# Substitutions in a nanobody against a Lachnospiraceae molecular chaperone

The target was a molecular chaperone from unclassified Lachnospiraceae, or possibly one domain of it.

Target sequence: MEDIRTQQIEAVEVLKDYNERLVRSMKNIIPELEGDRKKDTDKFLDEIIKGINWEIGILNGTMELINEGEERVKKEEINGSILKLSKALEGKQDHEIATSLKETLPVFENFGKVAEEVLKLVK

Starting nanobody, numbered sequentially along the chain: QVQLVESGGGLVQPGGRLRLSCAASGFWFQIAKVQWYRQSPGTERELVAAIDPAGAVIDYGDSVKGRFTISRDNAKTTVYLEMNSLKPEDTATYYCSAKRGKREYWGRGTQVTVSS

The two are predicted to dock like this:
């Protein structure tokens, strides 16, 4: 049997490393959606959305560890990000998607800071 | 009990296609890096492709670049290897491996044979 806490710590470690790449990708795609579209912008966006969903899954699976001793992430913040971005993607308008990503970006930057803080506390 | 079960191997003609699957269970799949390896008789085991937990491709072996595609479906806890333009040199047993922290898990392999 595997220790759940060990897997949660490992998951936060993976999240910390991945979050940096995800945030960079979100920053990089915004100008593409605002007019500088490239041949691979749709593929790039799909990869970013998959990364966002992955990170949300990790946060949901590590919520107990992340909020140990102090509330660092609220489910409402996670759910709000998903809903806002999903609505923009359904609209299929580049500028709406870019606006949603700009609003989502600081939320995901905070997830990276939380991951770093949590790892310092458990190590 | 961790399991990695490969499937989709078989006999195929040169130029053909196959799709391998690796079904995972017994661990938190979504935090694991997954790799495909292969070994043919008389050779060392070689890396074919690797994919990180979030689904970004890490690497392909030089001999398969442009012909093989690794992907993963985290909801189904499964990794795939799409193999196109198969050559006799691709004949091997293909193994799925998952790495989570310092832990490493292996499947039993699936045989791919490319022959006229």
């Amino acid at each position: 049997m595997e220790d759940i806490r060990t897997q949660q710590i490992e998951a936060v470690e993976v999240l910390k490393d991945y979050n940096e790449r995800l945030v960079r990708s979100m920053k990089n795609i915004i100008p593409e959606l605002e007019g500088d579209r490239k041949k691979d912008t749709d593929k790039f966006l799909d990869e970013i959305i998959k990364g966002i969903n992955w990170e949300i899954g990790i946060l949901n699976g590590t919520m107990e560890l992340i909020n140990e001793g102090e509330e660092r992430v609220k489910k409402e913040e996670i759910n709000g990000s998903i809903l806002k971005l999903s609505k923009a993607l359904e609209g299929k308008q580049d500028h709406e998607i870019a606006t949603s990503l700009k609003e989502t970006l600081p939320v995901f930057e905070n997830f990276g800071k939380v991951a770093e803080e949590v790892l310092k506390l458990v190590k | 009990q961790v399991q990695l079960v490969e499937s989709g191997g078989g006999l195929v003609q040169p130029g053909g296609r196959l799709r391998l699957s690796c079904a995972a269970s017994g661990f938190w799949f979504q935090i694991a890096k997954v790799q495909w390896y292969r070994q043919s008789p008389g050779t060392e085991r070689e890396l074919v492709a690797a994919i990180d937990p979030a689904g970004a491709v890490i690497d392909y072996g030089d001999s398969v670049k442009g012909r093989f595609t690794i992907s993963r479906d985290n909801a189904k806890t499964t990794v795939y290897l799409e193999m196109n333009s198969l050559k006799p040199e691709d004949t091997a047993t293909y193994y799925c491996s998952a790495k989570r922290g310092k832990r490493e898990y292996w499947g039993r392999g699936t045989q791919v044979t490319v022959s006229s």

All structures and binding effects described here were computed, and none was measured.

Step 1. Changing the binder's glycine 101 to methionine, in CDR3, was predicted to be neutral. Glycine had only grazed target Glu10, whereas methionine formed a backbone hydrogen bond to it and lay against both Glu10 and Glu13. The binder's Tyr105 lost its hydrogen bond to target Glu2, so gains and losses may have cancelled. The starting nanobody remained the template, the best design so far and the basis for the next substitution.

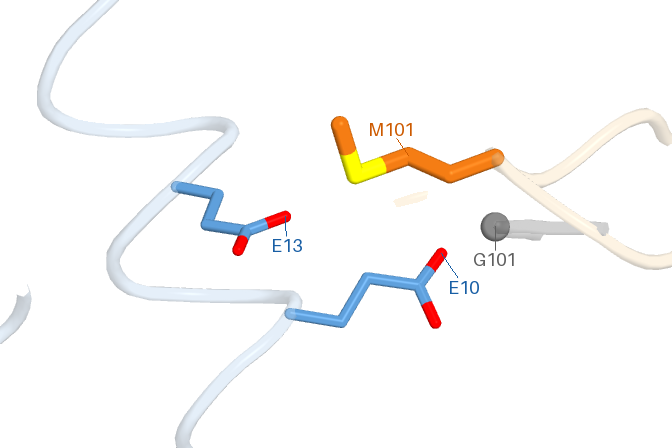
Glycine 101 to methionine, with the old side chain in gray, the new one in orange, and target Glu10 and Glu13 in blue. The close-ups each come from a single predicted structure, whose polar contacts are dashed; only those that persist from model to model count as bonds in the text.

Step 2. In CDR1, tryptophan 28 to tyrosine was predicted to diminish binding. Tryptophan had made a backbone hydrogen bond to target Gln7 and covered a helical patch formed by Gln7, Ala11, Ile58, Gly61 and Thr62. Tyrosine kept only the packing against Gln7 and Ala11, suggesting that its smaller, hydroxyl-bearing ring fitted the patch less well.

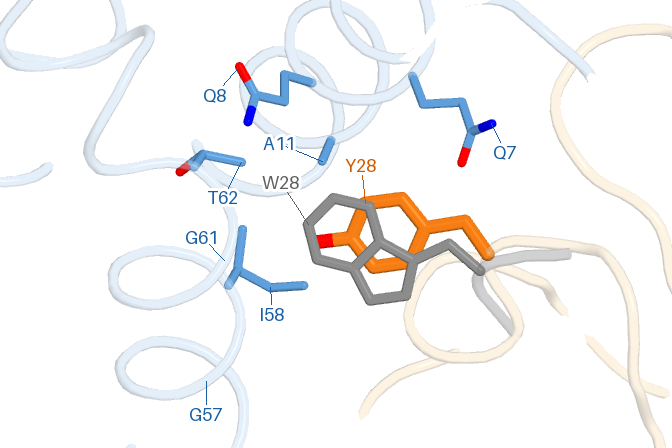
Tryptophan 28 to tyrosine, beside target Gln7, Ala11, Ile58, Gly61 and Thr62.

Step 3. Phenylalanine 27 to lysine, also in CDR1, was predicted to be strongly deleterious. Neither residue made much contact with the target, but the binder's Trp28 traded its backbone hydrogen bond to target Gln7 for another kind, and CDR3 lost contacts with target Gln7 and Glu2. The phenylalanine may have supported the loop's shape from within.

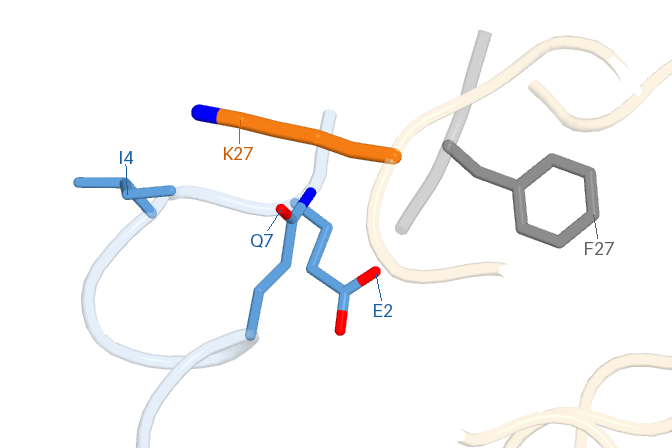
Phenylalanine 27 to lysine, near target Glu2, Ile4 and Gln7.

Step 4. The substitution of tryptophan 28 to histidine was predicted to diminish binding sharply. Histidine merely brushed target Gln7 and Ala11, giving up the backbone hydrogen bond and the reach to Ile58, Gly61 and Thr62. Its small, polar ring probably buried too little of this surface.

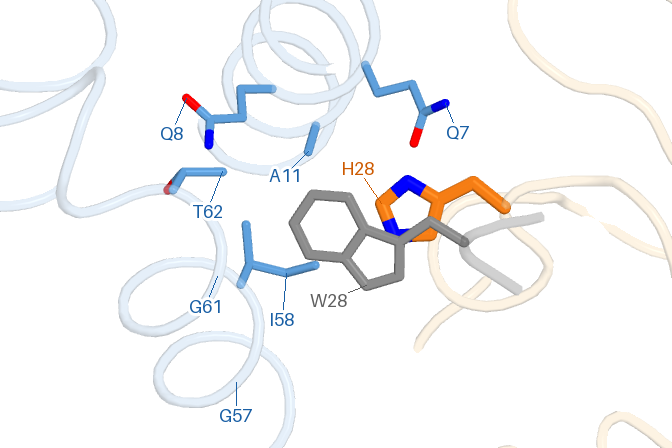
Tryptophan 28 to histidine, with target Gln7, Ala11 and Ile58.

Step 5. In CDR3, arginine 100 to leucine was predicted to be deleterious. Arginine had formed salt bridges with target Glu2 and Glu10 while resting against Gln7. Leucine offered only a glancing contact with Glu10, and an uncharged side chain was presumably a poor partner for these acidic residues.

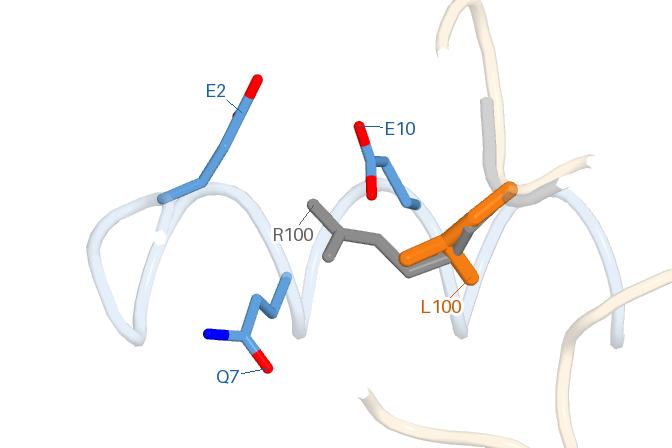
Arginine 100 to leucine, with target Glu2, Gln7 and Glu10.

Step 6. Changing tryptophan 28 to serine was predicted to be highly deleterious. Serine held no lasting contact with the patch that tryptophan had covered, and the nanobody shifted on the target. The large ring therefore seemed to help position the whole binder.

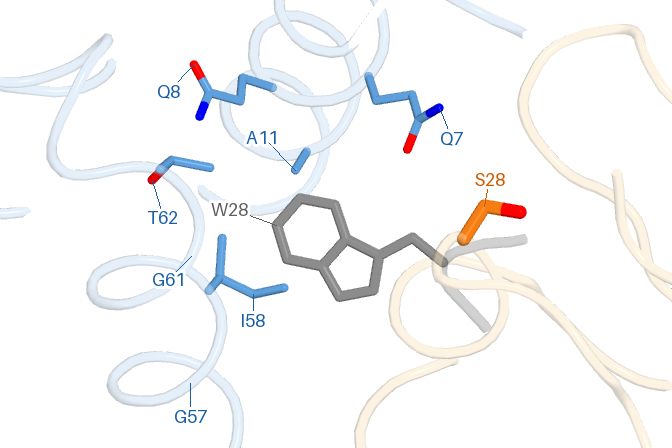
Tryptophan 28 to serine, with target Gln7, Ala11 and Ile58.

Step 7. Glycine 26 to lysine, in CDR1, was predicted to diminish binding greatly. Glycine had skimmed target Glu2, yet lysine found no stable partner despite its complementary charge. The binder's Trp28 also lost its backbone hydrogen bond to target Gln7 and its packing against Ile58 and Gly61. Glycine permits backbone angles that other residues resist, and the loop may have needed them to seat the tryptophan.

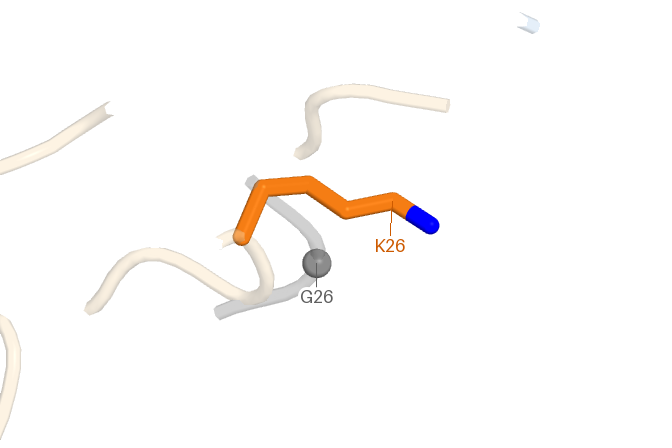
Glycine 26 to lysine, with no target residue close enough to be drawn.

Step 8. Arginine 100 to proline was predicted to be severely deleterious. The salt bridges to target Glu2 and Glu10 disappeared, leaving faint contacts with Glu10 and Val14, and the binder's Trp28 let go of target Gln7. Proline removed the charge as leucine had, and its constrained backbone may have added a further penalty.

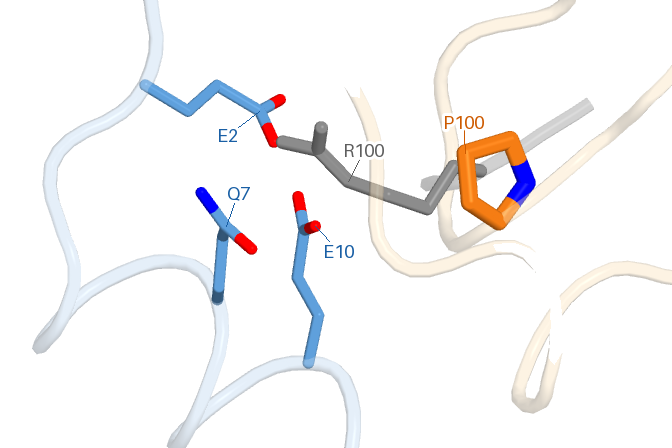
Arginine 100 to proline, with target Glu2, Gln7 and Glu10.

Step 9. Converting tryptophan 28 to arginine was predicted to diminish binding by a large margin. Of the tryptophan's contacts, only the packing against target Gln7 survived. Length alone was apparently not enough, since a flexible, charged side chain is a poor stand-in for a broad ring on an uncharged patch.

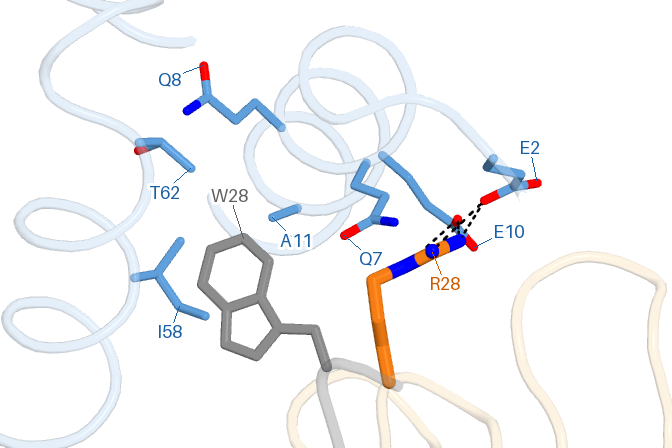
Tryptophan 28 to arginine, with target Glu2, Gln7, Glu10, Ala11 and Ile58.

Step 10. In CDR2, alanine 54 to glycine was predicted to be deleterious. The alanine had nestled against the target's Tyr18 and Trp54, which glycine scarcely reached. Removing the methyl group likely cost hydrophobic contact and made the loop more flexible.

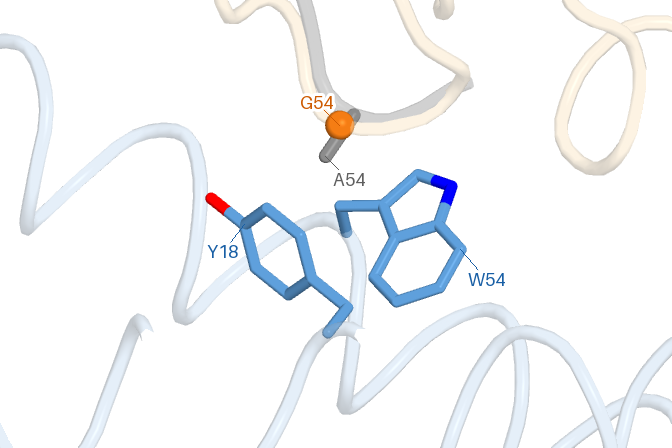
Binder alanine 54 to glycine, beside target Tyr18 and Trp54.

Step 11. At the same position, alanine 54 to tyrosine was predicted to be neutral. Tyrosine kept the contacts with target Tyr18 and Trp54, extended to Val14 and Arg21, and hydrogen bonded to Arg21. However, the binder's Pro53 came away from target Trp54, which may have offset those gains. The template was still the starting nanobody.

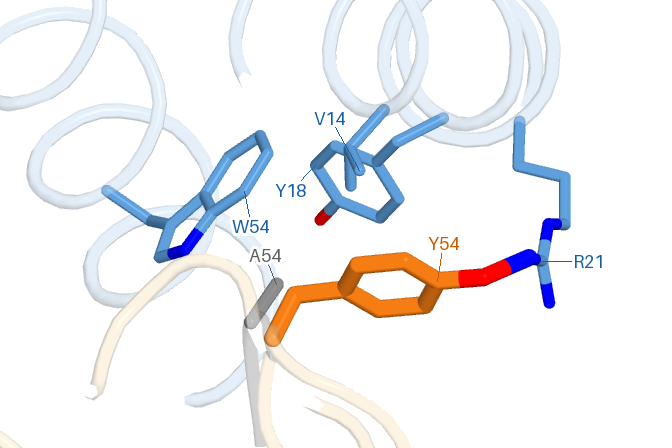
Binder alanine 54 to tyrosine, with target Val14, Tyr18, Arg21 and Trp54.

Step 12. Alanine 54 to proline was predicted to boost binding, and this variant became the template. Proline sat against target Tyr18 and Trp54 just as alanine had, and the design improved even though the binder's Asp52 lost its salt bridge to target Arg21. The contacts alone did not explain the gain. Proline may have stiffened the loop in a suitable shape, which would also fit the poorer result with flexible glycine.

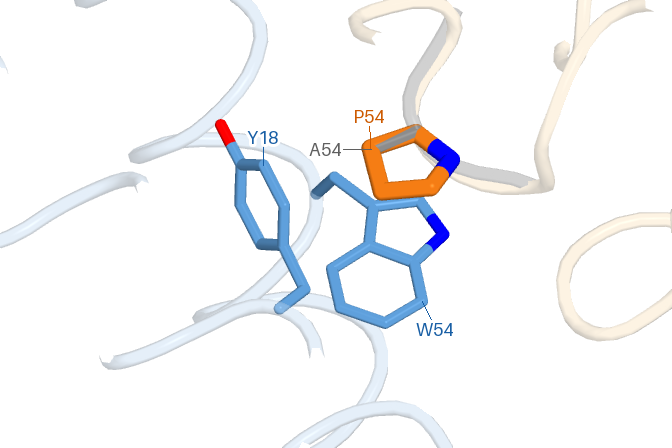
Binder alanine 54 to proline, beside target Tyr18 and Trp54.

Step 13. On the new template, tryptophan 28 to methionine was predicted to be deleterious. Methionine stayed against target Gln7 and Ala11 but lost the backbone hydrogen bond and the contacts with Ile58, Gly61 and Thr62, and the binder moved on the target. A slender hydrophobic chain seemed able to replace only part of the ring.

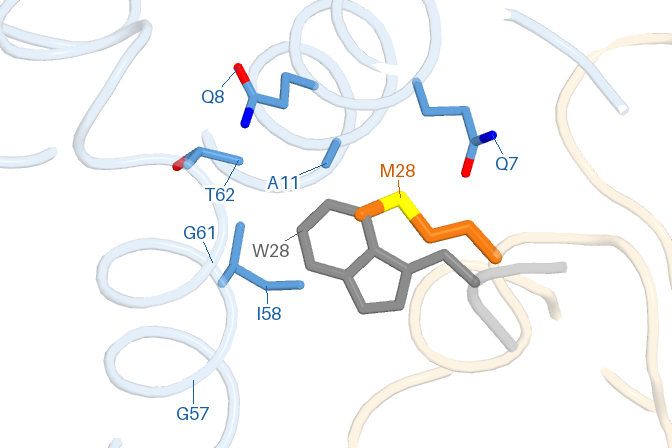
Tryptophan 28 to methionine, with target Gln7, Ala11 and Ile58.

Step 14. Changing alanine 56 to valine, in CDR2, was predicted to be beneficial. Alanine had leaned on target Tyr18 alone, while valine also reached Glu47 and Lys50. Charged side chains have nonpolar stems, and the branched valine plausibly gained by covering them. Val56 joined Pro54 in the template.

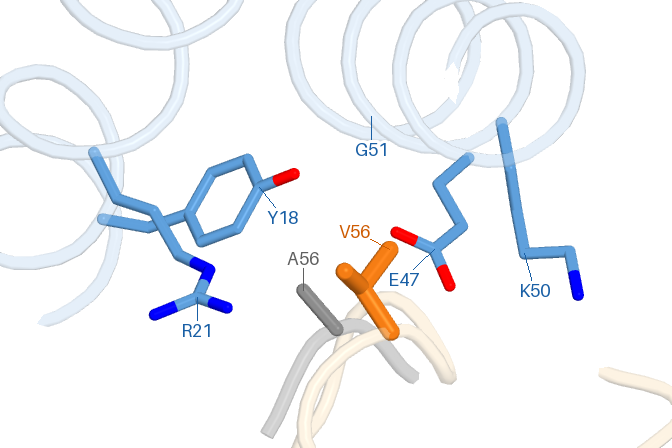
Alanine 56 to valine, with target Tyr18, Arg21, Glu47 and Lys50.

Step 15. Tryptophan 28 to methionine, repeated with the binder's Val56 in place, was again predicted to diminish binding. This time the backbone hydrogen bond to target Gln7 survived, but Ile58, Gly61 and Thr62 were still left uncovered. The comparison suggested that the hydrogen bond could not make up for reduced packing.

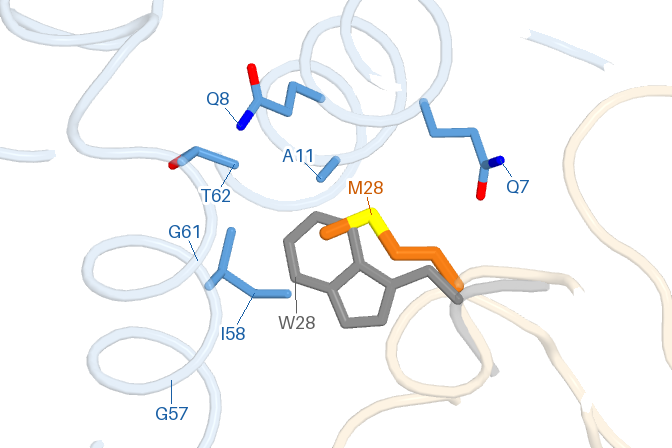
Tryptophan 28 to methionine, beside target Gln7, Ala11, Ile58, Gly61 and Thr62.

Step 16. Tryptophan 28 to phenylalanine, isoleucine 31 to leucine and glycine 101 to asparagine were together predicted to be strongly deleterious. In CDR1, phenylalanine retained the tryptophan's contacts, and leucine added target Val14 and Ile58 to the isoleucine's Glu10 and Ala11. Asparagine, like glycine, hardly met target Glu10. In CDR2, however, the binder's Pro53, Val56 and Val57 lost their packing against target Val14, Tyr18 and Arg21, respectively. Those losses may have contributed, but no single substitution could be blamed.

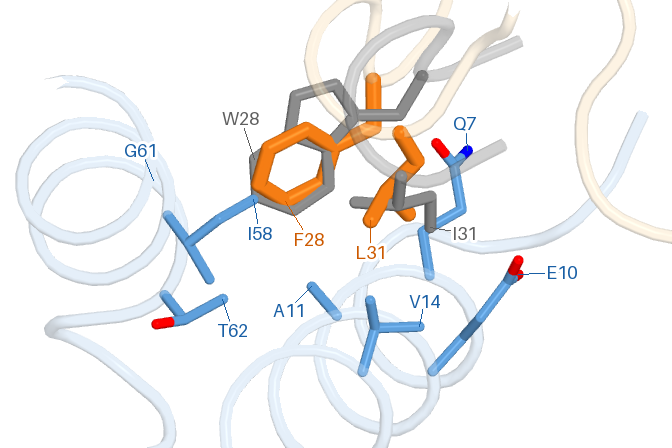
Tryptophan 28 to phenylalanine and isoleucine 31 to leucine, with target Gln7, Glu10, Ala11, Val14 and Ile58.

Step 17. The combination of glutamine 30 to alanine, valine 34 to alanine and glycine 101 to lysine was predicted to boost binding, and all three entered the template. In CDR1, position 30 kept its backbone hydrogen bond to target Trp54, and position 34 stayed out of steady contact. Lysine made the same contacts with target Glu10 and Glu13 as methionine had in step 1, and added a salt bridge to Asp17. That charge pair was a plausible source of the gain, although the lysine was never tested alone.

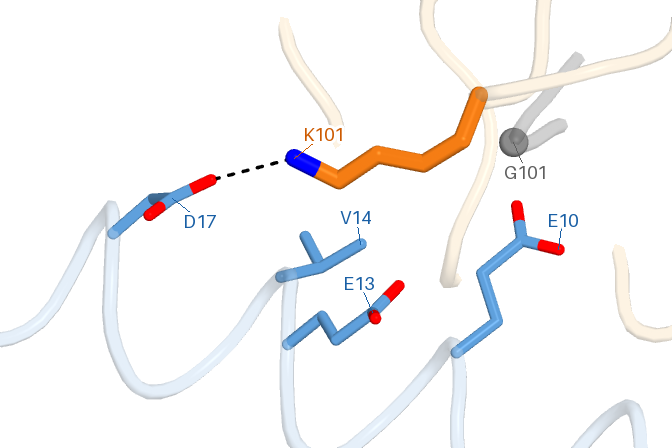
Glycine 101 to lysine, with target Glu10, Glu13, Val14 and Asp17.

Step 18. In CDR2, glycine 55 to aspartate was predicted to be deleterious. Glycine had lightly touched target Lys50, but aspartate formed no salt bridge with it or any other lasting contact. The binder's Val56 moved from target Glu47 to Tyr18 and Arg21, while its Trp28 lost contact with target Thr62 and the backbone hydrogen bond to Gln7. Replacing the glycine may have reshaped the loop and disturbed the wider fit.

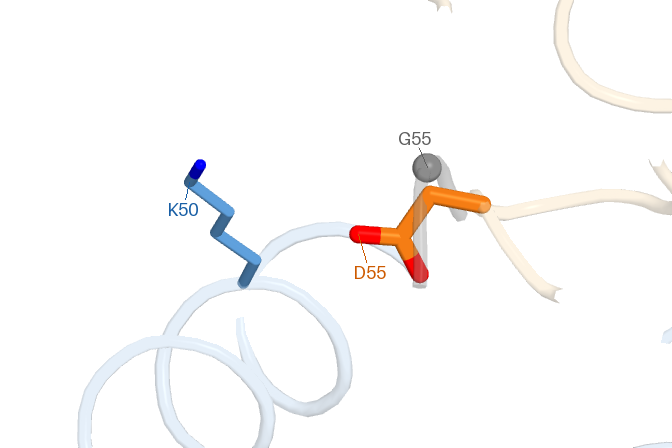
Glycine 55 to aspartate, near target Lys50.

Step 19. Arginine 103 to leucine, in CDR3, was predicted to be neutral, and the template kept its arginine. A salt bridge to target Glu2 gave way to a marginal contact. That bridge apparently mattered little, perhaps because the binder's Arg100 also paired with the same glutamate.

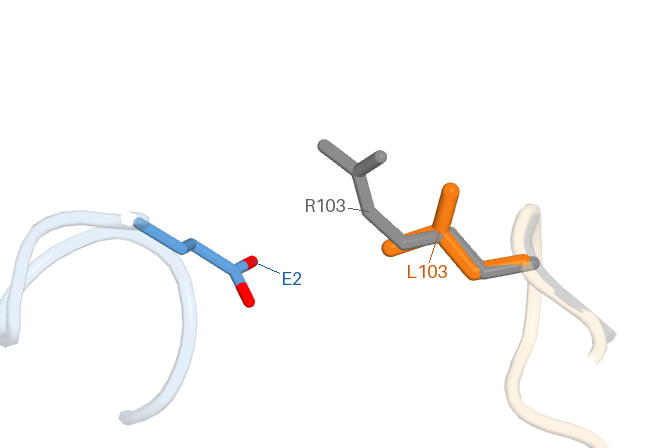
Arginine 103 to leucine, near target Glu2.

The best design overall was the template from step 17. It carried glutamine 30 to alanine, valine 34 to alanine, alanine 54 to proline, alanine 56 to valine and glycine 101 to lysine. It was predicted to bind far better than the starting nanobody, and its interface was modelled with confidence.

Final sequence: QVQLVESGGGLVQPGGRLRLSCAASGFWFAIAKAQWYRQSPGTERELVAAIDPPGVVIDYGDSVKGRFTISRDNAKTTVYLEMNSLKPEDTATYYCSAKRKKREYWGRGTQVTVSS

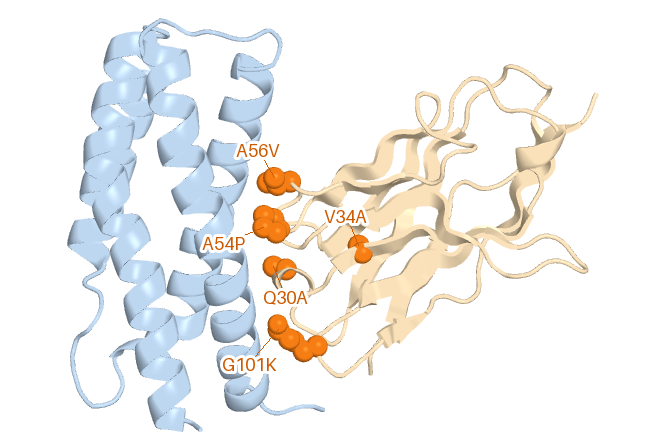
The whole final complex, with the target in pale blue, the binder in pale orange and the side chains that differ from the start as orange spheres.

In CDR1, the predictions favored tryptophan at position 28, spanning target Gln7, Ala11, Ile58, Gly61 and Thr62. Every single substitution tried there was predicted to diminish binding. They also favored keeping the binder's Gly26 and Phe27, probably for loop shape. Nearby, binder Ile31 rested on target Glu10 and Ala11, and alanine at binder position 30 sufficed for the backbone hydrogen bond to target Trp54.

In CDR2, the predictions favored compact nonpolar side chains: Pro53 and Pro54 against the target's Val14, Tyr18 and Trp54, and Val56 and Val57 against the target's Glu47 and Arg21. In CDR3, they favored positive charge that reached an acidic partner, with Arg100 bridging target Glu2 and Glu10 and, less certainly, Lys101 pairing with target Asp17. The charge at binder position 103 appeared dispensable.

The changes to avoid in the binder, according to the predictions, were a smaller or charged residue at position 28, loss of the arginine at 100, glycine at 54, and the charged residues tried at 26, 27 and 55. Extra contacts did not guarantee a predicted gain, especially when others were lost elsewhere in the interface.